Designing a minibinder against azurin

The target was azurin, a small copper-binding electron-transfer protein, here from Gammaproteobacteria. The site combined several loops with neighbouring helical segments, offering both nonpolar side chains and exposed backbone. All structures and binding outcomes described here were computed, not measured.

Target sequence: MKFLYCGCLLLILIPSNVYADSCNIEVKVGDNMNFVPTALEVSATACKTVTINLTHTGTFPRNAMGHNWVLSTTENAQATAQDGWSAGLENQYLKSGDPRVIASTKIIGGGEGDSVSFNLSDLKVGGDYTFFCSFVGHFAMMQGKFTIIE

Starting binder, 91 residues: QESKKDEKEFQKAFMKFQKKVQKAMENNNPDEAIKLIKDFAKKNGAGEIYKAVAKQLKFLKNGKSFFYAIQALFQDIFFYIMKKMKKKKKQ

This is the structural model for those sequences.
């Protein structure tokens, strides 16, 4: 049975000048309560839809070191996080139907991943946006800047 | 003026609380650190924050991530209680 070996070798068919996919963004979270990177930049002319691919590279379980990626305006970020704490882990520590949440992944634990896609049409070039983890007690250390450029 | 006085008194109490937790951690006593956080949170109307983080703190208590969890939690508890104090004064 040799087809398993062929599947892995077909992932890289194009020379070294292949475009980075600026509309599919990789974000890592971990056991040190961190985002990597802490600043994201997307072009509104290059992207109408953005996908965030969140990966937890740690080993701790979801209920002890769970993380998500939640996008809001910077003005709303802290209140959105705080208002979600009573919603519990089962509801991703987010208030149900919270209009301040632009996009969110679910909360994931070590070794897991989740993705979210959203349109830039309701956002503004140069707008003030923050991404954060809504897991209770994480907001202060787990924030980053989401910037939209032309 | 009255809200400024209340905020100053809370800030002093919070600094004392932080020092007690730091001492417990320096003495390798994470169980005491967790107890101090529980008691402070309940006393100051933040018991729901402790309920939500209790499992996390107990899981992390013997590792490096405990320090990170404590530092983030200090800030979250501080701002949560300050927000409640300001809301009460508006009424």
């Amino acid at each position: 049975m040799k087809f398993l070996y062929c599947g892995c070798l077909l992932l890289i068919l194009i020379p070294s000048n292949v475009y980075a996919d600026s509309c599919n963004i990789e974000v890592k979270v971990g056991d040190n309560m961190n985002f990597v990177p802490t600043a994201l930049e997307v072009s509104a002319t290059a992207c109408k839809t953005v996908t965030i691919n969140l990966t937890h590279t740690g080993t701790f379980p979801r209920n002890a070191m769970g993380h998500n990626w939640v996008l809001s305006t910077t003005e709303n970020a802290q209140a959105t996080a705080q208002d979600g704490w009573s919603a519990g882990l089962e509801n991703q520590y987010l208030k149900s139907g919270d209009p301040r949440v632009i996009a969110s992944t679910k909360i994931i634990g070590g070794g897991e991943g989740d993705s979210v896609s959203f349109n830039l049409s309701d956002l503004k070039v140069g707008g003030d946006y923050t991404f954060f983890c809504s897991f209770v007690g994480h907001f202060a250390m787990m924030q980053g800047k989401f910037t939209i450029i032309e | 003026q009255e809200s400024k006085k209340d905020e100053k008194e809370f800030q002093k109490a919070f600094m004392k609380f932080q020092k007690k937790v730091q001492k417990a951690m320096e003495n390798n006593n994470p169980d005491e650190a967790i107890k101090l956080i529980k008691d402070f949170a309940k006393k100051n109307g933040a018991g729901e924050i402790y309920k939500a983080v209790a499992k996390q703190l107990k899981f992390l208590k013997n590792g490096k991530s405990f320090f990170y969890a404590i530092q983030a939690l200090f800030q979250d508890i501080f701002f949560y209680i300050m927000k409640k104090m300001k809301k009460k004064k508006k009424q």

The binder's third helix lay against target Phe60, Ala64, Trp85 and Val136, while its fourth ran from target Asp31 past Gly137 through Met141 to Trp85. Each variant was compared with the parent, the best design up to that point. Substitutions always refer to the binder.

Ala72→Ser, in the fourth helix, greatly improved predicted binding. Alanine had only packed against target Met141. Serine kept that contact and hydrogen-bonded to the backbone of target Gly137, His138 and Met141, probably because a small hydroxyl could reach these polar groups without crowding them. Binder Tyr68 and Asp76 also gained contacts, while binder Lys55 left target Asn63. This variant became the parent.

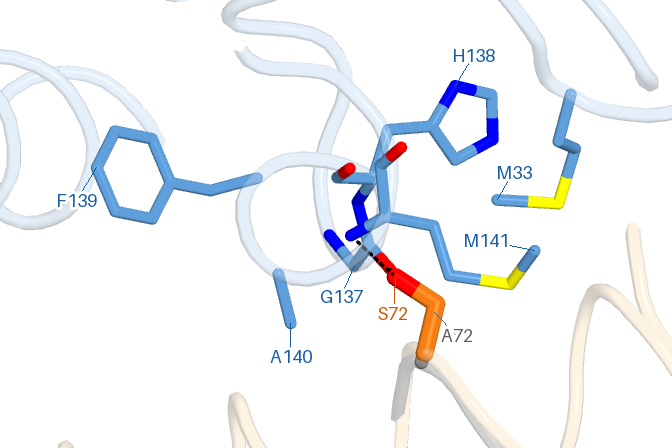
Ala72→Ser near target Gly137, His138 and Met141, with the old side chain gray, the new one orange and target residues blue. Throughout, dashed lines are the polar contacts of just the one model drawn; the text follows the consensus of the predictions, so the two can differ.

Gln56→Leu, in the third helix, made the modelled interaction much weaker. Glutamine had packed on target Ala64 and hydrogen-bonded to target His138. Leucine's branched, nonpolar side chain may have fitted poorly, but no reliable pose emerged to show why. The parent was kept.

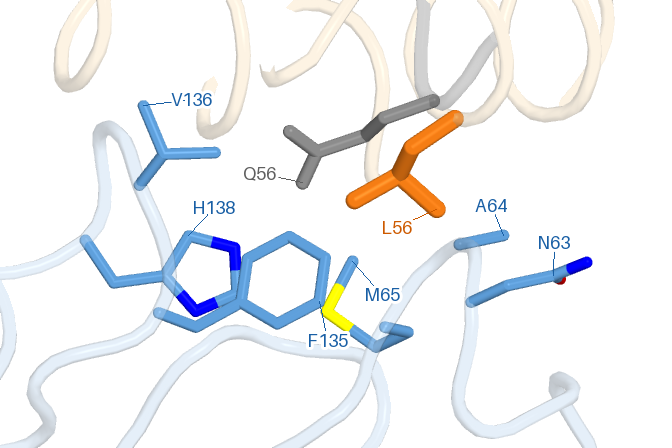
Gln56→Leu laid onto the parent's pose, near target Ala64 and His138.

Together, Gln56→Met, Phe59→Ile and Phe79→Leu sharply reduced predicted binding. In the parent, binder Phe59 had covered target Phe60, Pro61 and Ala64, and binder Phe79 had rested on target Gln78. The variant could not be placed with confidence, and no single substitution could be blamed.

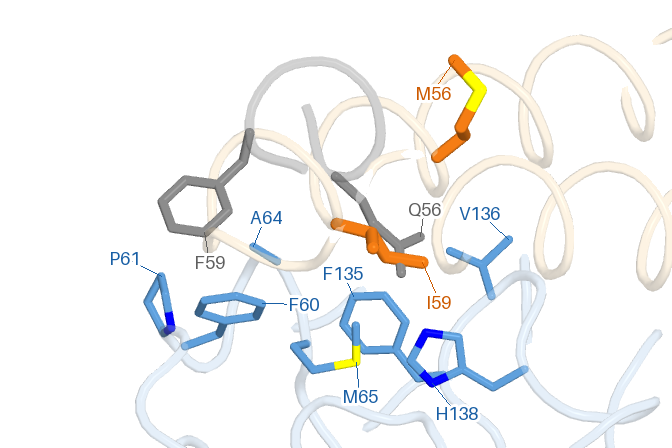
Gln56→Met and Phe59→Ile laid onto the parent's pose, near target Phe60, Pro61, Ala64 and His138.

Lys83→Ser, late in the fourth helix, was expected to enhance affinity. Lysine's salt bridge with target Asp83 gave way to a serine hydrogen bond with target Gln82, on which binder Tyr80 now also packed. A short polar group may have served better than a long, flexible charged one. The substitution was carried forward.

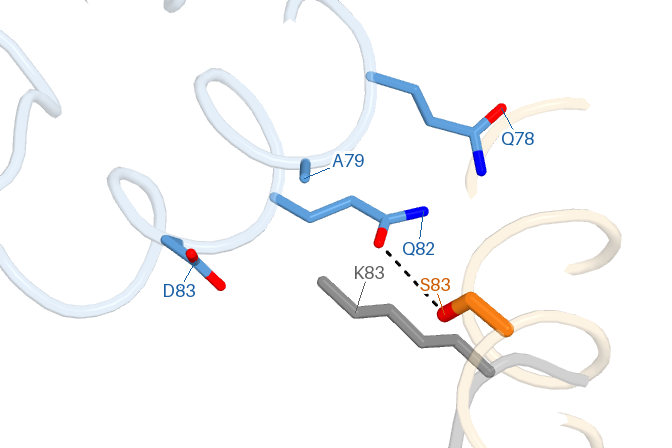
Lys83→Ser near target Gln82 and Asp83.

Asn29→Asp left predicted binding essentially unchanged. Neither residue at this loop position made lasting contact with azurin, so the new charge presumably had little to act on. The parent stayed.

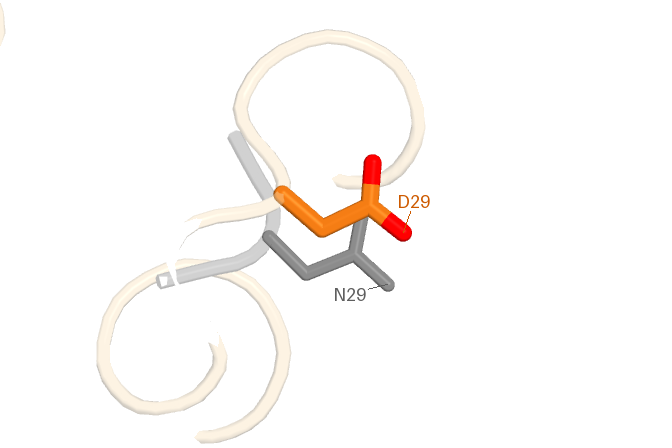
Asn29→Asp, with no target residue close enough to be drawn.

With Ser65→Asn, in the fourth helix, the binder was predicted to bind worse. Asparagine retained serine's hydrogen bond to the backbone of target Asp31 and added packing on target Asp31 and Phe60. These contacts did not explain the decline, and serine was retained.

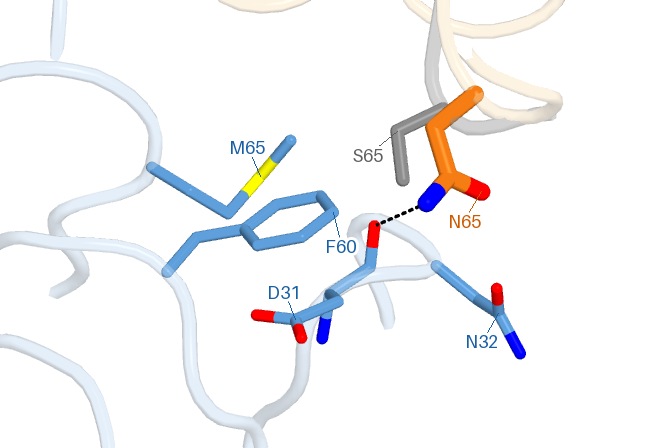
Ser65→Asn near target Asp31 and Phe60.

The combination of Gln56→Arg, Tyr68→Asn and Phe79→Leu weakened the modelled interaction. Arginine extended position 56's packing from target Ala64 to Asn63 and Phe135. Asparagine gave up tyrosine's packing on target Asn32 and Met33, kept Met141 and hydrogen-bonded to the Asn32 backbone. Leucine engaged target Gln78 and Phe139, where phenylalanine had made only glancing contacts nearby. The costly change could not be singled out, and none was kept.

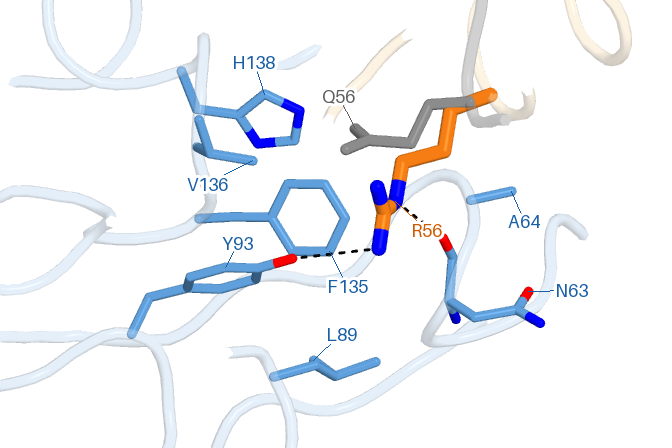
Gln56→Arg near target Asn63, Ala64 and Phe135.

Ile49→Glu, in the third helix, was expected to reduce affinity. Both residues packed on target Trp85, but a carboxylate was probably a poorer partner for the indole ring than a hydrocarbon. Elsewhere, binder Lys87 gained a salt bridge with target Asp83, and binder Ser83 lost its bond to target Gln82. Isoleucine stayed.

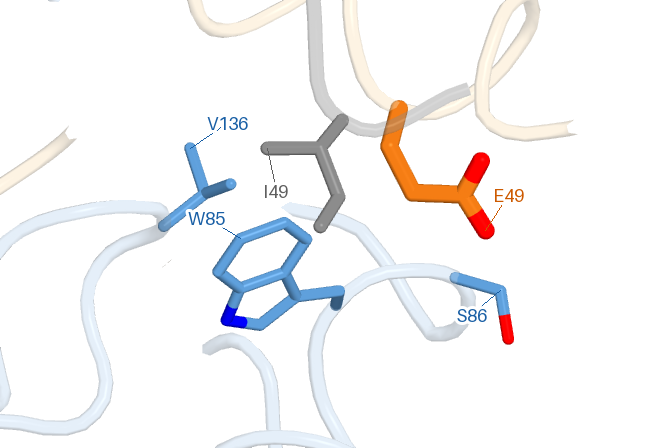
Ile49→Glu near target Trp85 and Val136.

Gly63→Thr, Tyr68→Ile and Gln75→Gly jointly improved predicted binding. Threonine, in the loop between the two interface helices, packed on target Phe60, where glycine had made no steady contact. Isoleucine held target Met33 and Met141 but released Asn32, and Gly75 only grazed target Ala140, on which glutamine had packed. The added nonpolar contact may have helped, although no substitution was isolated. All three entered the parent.

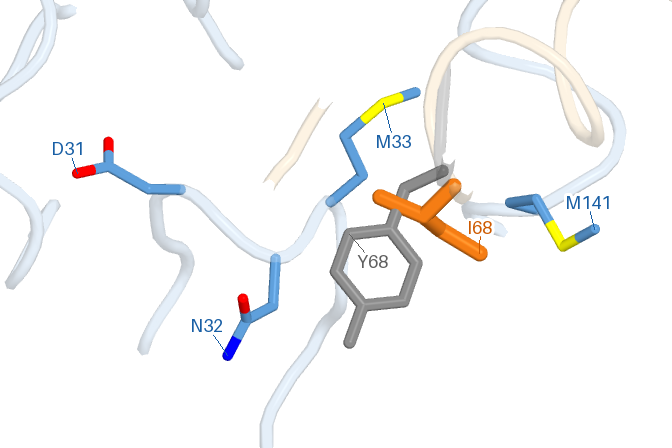
Tyr68→Ile near target Asn32, Met33 and Met141.

After Ile68→Asn, predicted binding was about the same. Asparagine lost the packing on target Met33, kept Met141 and hydrogen-bonded to the backbone of target Asn32. The polar contact perhaps offset the nonpolar one. The parent kept isoleucine.

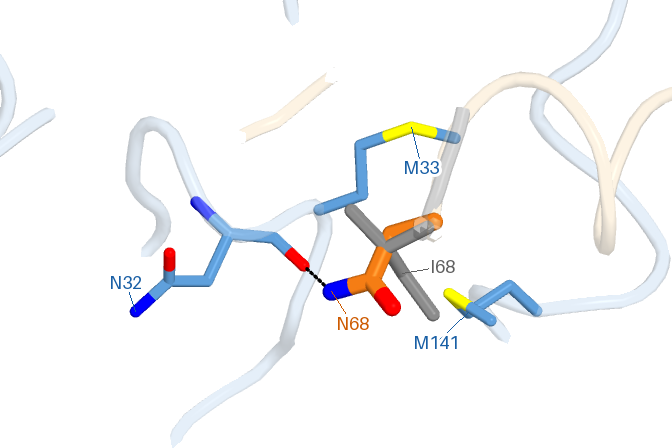
Ile68→Asn near target Asn32, Met33 and Met141.

A variant carrying Asp76→Ser, Phe79→Ile and Tyr80→Trp, all in the fourth helix, was predicted to bind far worse. Aspartate had packed on target Trp85 and hydrogen-bonded along the target backbone from Gly137 to Ala140; binder Phe79 and Tyr80 had contacted target Gln82, and Tyr80 also Trp85. Losing the aspartate's network was a plausible cause, but with simultaneous changes and no trustworthy pose, this remained an inference. None was adopted.

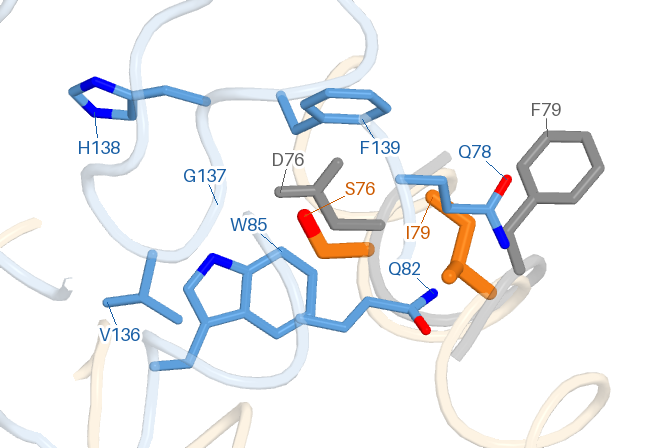
Asp76→Ser and Phe79→Ile laid onto the parent's pose, near target Gln82, Trp85 and Gly137 through Phe139.

Ala69→Leu, also in the fourth helix, made no real difference to predicted binding. Leucine packed on target Met33, which alanine had only brushed. However, binder Ile68 shifted from target Met141 to Asn32, and binder Ser72 lost its bond to target His138, possibly cancelling the gain. Alanine remained.

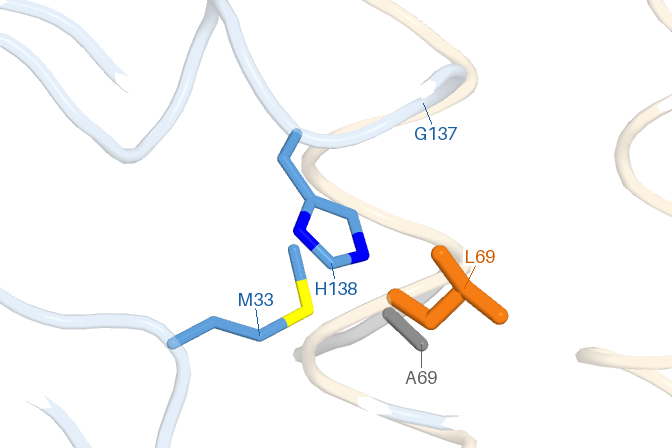
Ala69→Leu near target Met33, Gly137 and His138.

Gln56→Pro left the modelled interaction about as strong as before. Proline preserved the packing on target Ala64 and Phe135 but lost the hydrogen bond to target His138. That bond therefore seemed dispensable, and its loss alone was unlikely to explain the earlier leucine result. Glutamine was retained.

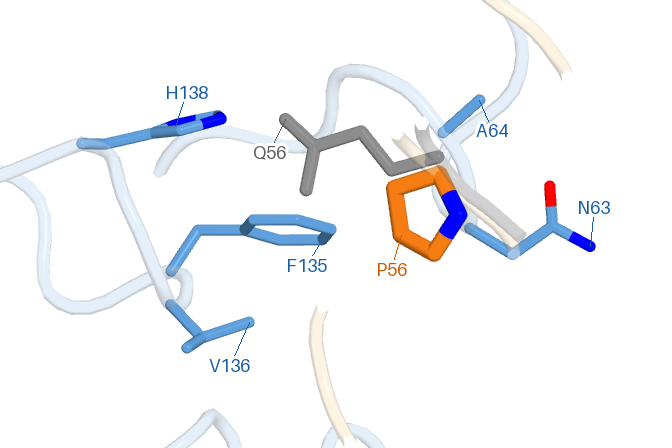
Gln56→Pro near target Ala64, Phe135 and His138.

With Phe79→Leu alone, expected affinity was effectively unchanged. A backbone hydrogen bond to target Gln82 was exchanged for packing on target Gln78 and Phe139, while binder Tyr80 left Gln82. The parent stood. Since Asn68 had also been tolerated alone, Arg56 became the likeliest liability in their earlier combination, though the parents differed.

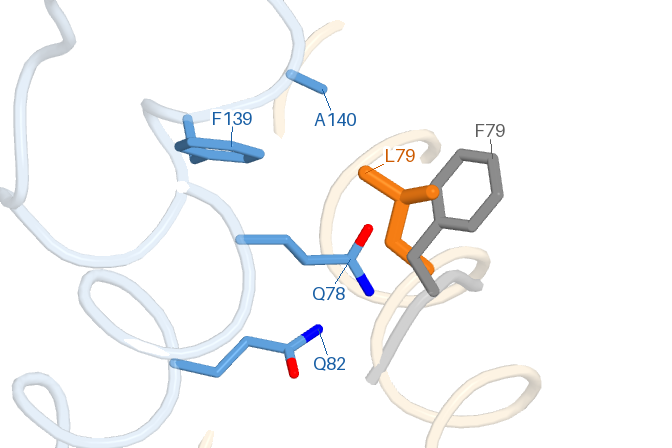
Phe79→Leu near target Gln78, Gln82 and Phe139.

Gln71→Met, Asp76→Glu and Lys87→Glu together reduced predicted binding greatly. Positions 71 and 87 had little or no target contact before or after. Glu76 kept the backbone bonds to target Phe139 and Ala140 but lost those to Gly137 and His138, along with the Trp85 packing. Binder Ser72 also lost its bonds to target His138 and Met141. The longer acid probably disturbed this network, although it was not tested alone. The variant was set aside.

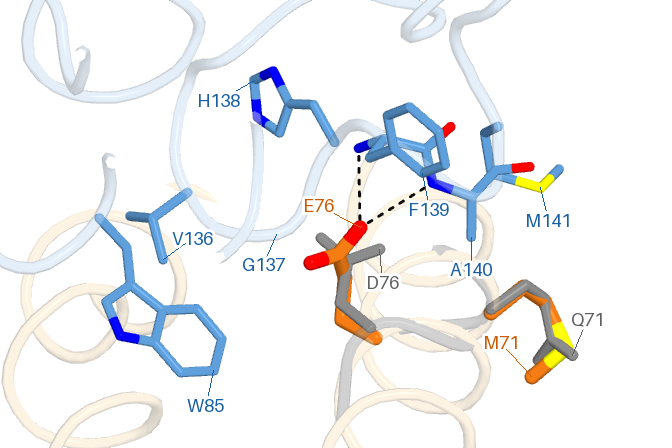
Asp76→Glu and Gln71→Met near target Trp85 and Gly137 through Met141.

Combining Phe59→Ile, Leu60→Met and Tyr80→Ile made the modelled interaction far weaker. Ile59 no longer reached target Pro61, Met60 kept leucine's contacts with target Phe60 and Met65, and Ile80 held target Trp85 but not Gln82. Binder Ser72 and Ser83 also lost hydrogen bonding. Removing the aromatic rings may have loosened the fit despite new packing elsewhere, but individual effects were unresolved. The parent was kept.

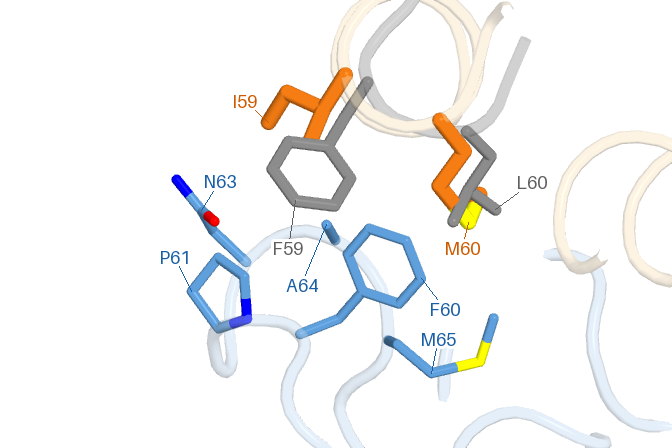
Phe59→Ile and Leu60→Met near target Phe60, Pro61, Ala64 and Met65.

Ile49→Gln was expected to reduce affinity substantially and was not adopted. Like glutamate, glutamine still packed on target Trp85, so the contacts alone did not explain the result. Because the neutral amide also did poorly, losing isoleucine's nonpolar surface seemed a likelier cause than charge.

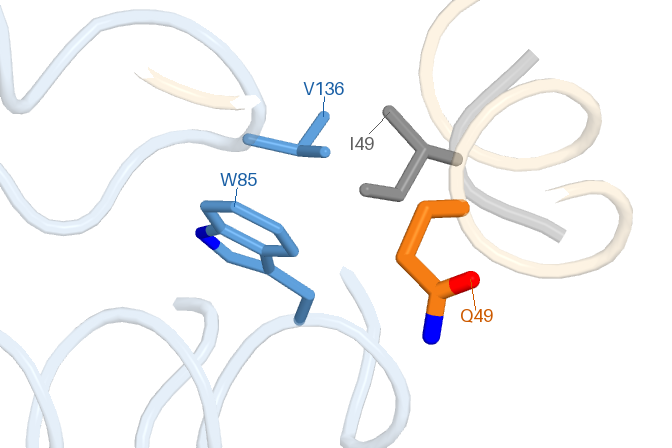
Ile49→Gln near target Trp85 and Val136.

The best design overall carried Gly63→Thr, Tyr68→Ile, Ala72→Ser, Gln75→Gly and Lys83→Ser. It was predicted to bind far better than the starting design, with a confidently modelled interface.

Final sequence: QESKKDEKEFQKAFMKFQKKVQKAMENNNPDEAIKLIKDFAKKNGAGEIYKAVAKQLKFLKNTKSFFIAIQSLFGDIFFYIMSKMKKKKKQ

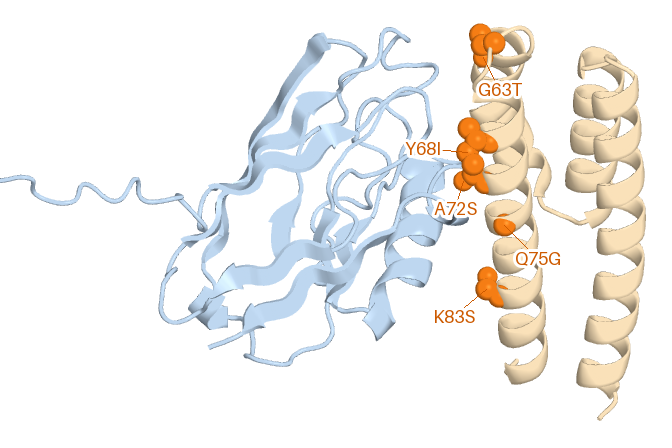
The final complex, with azurin pale blue, the binder pale orange and side chains that differ from the start as orange spheres.

The predictions favored short polar side chains against azurin's backbone from Gly137 to Met141. Binder Ser72 gave the clearest gain, and Asp76 appeared important, though it was changed only in combinations. Serine was also preferred at binder position 65, facing target Asp31, and at 83, facing target Gln82.

Around these, the predictions favored nonpolar packing: binder Ile49 on target Trp85, and, on less direct evidence, Tyr80 on the same ring, Ala52 and Val53 on target Val136, and Phe59, Leu60 and Thr63 around target Phe60. Binder position 56 accepted glutamine or proline, 68 isoleucine or asparagine, 69 alanine or leucine, and 79 phenylalanine or leucine. The models argued against polar residues at 49, leucine at 56 and asparagine at 65 and, more tentatively, against arginine at 56, resizing Asp76 or removing the rings at 59 and 80. Extra contacts alone did not reliably improve predicted binding.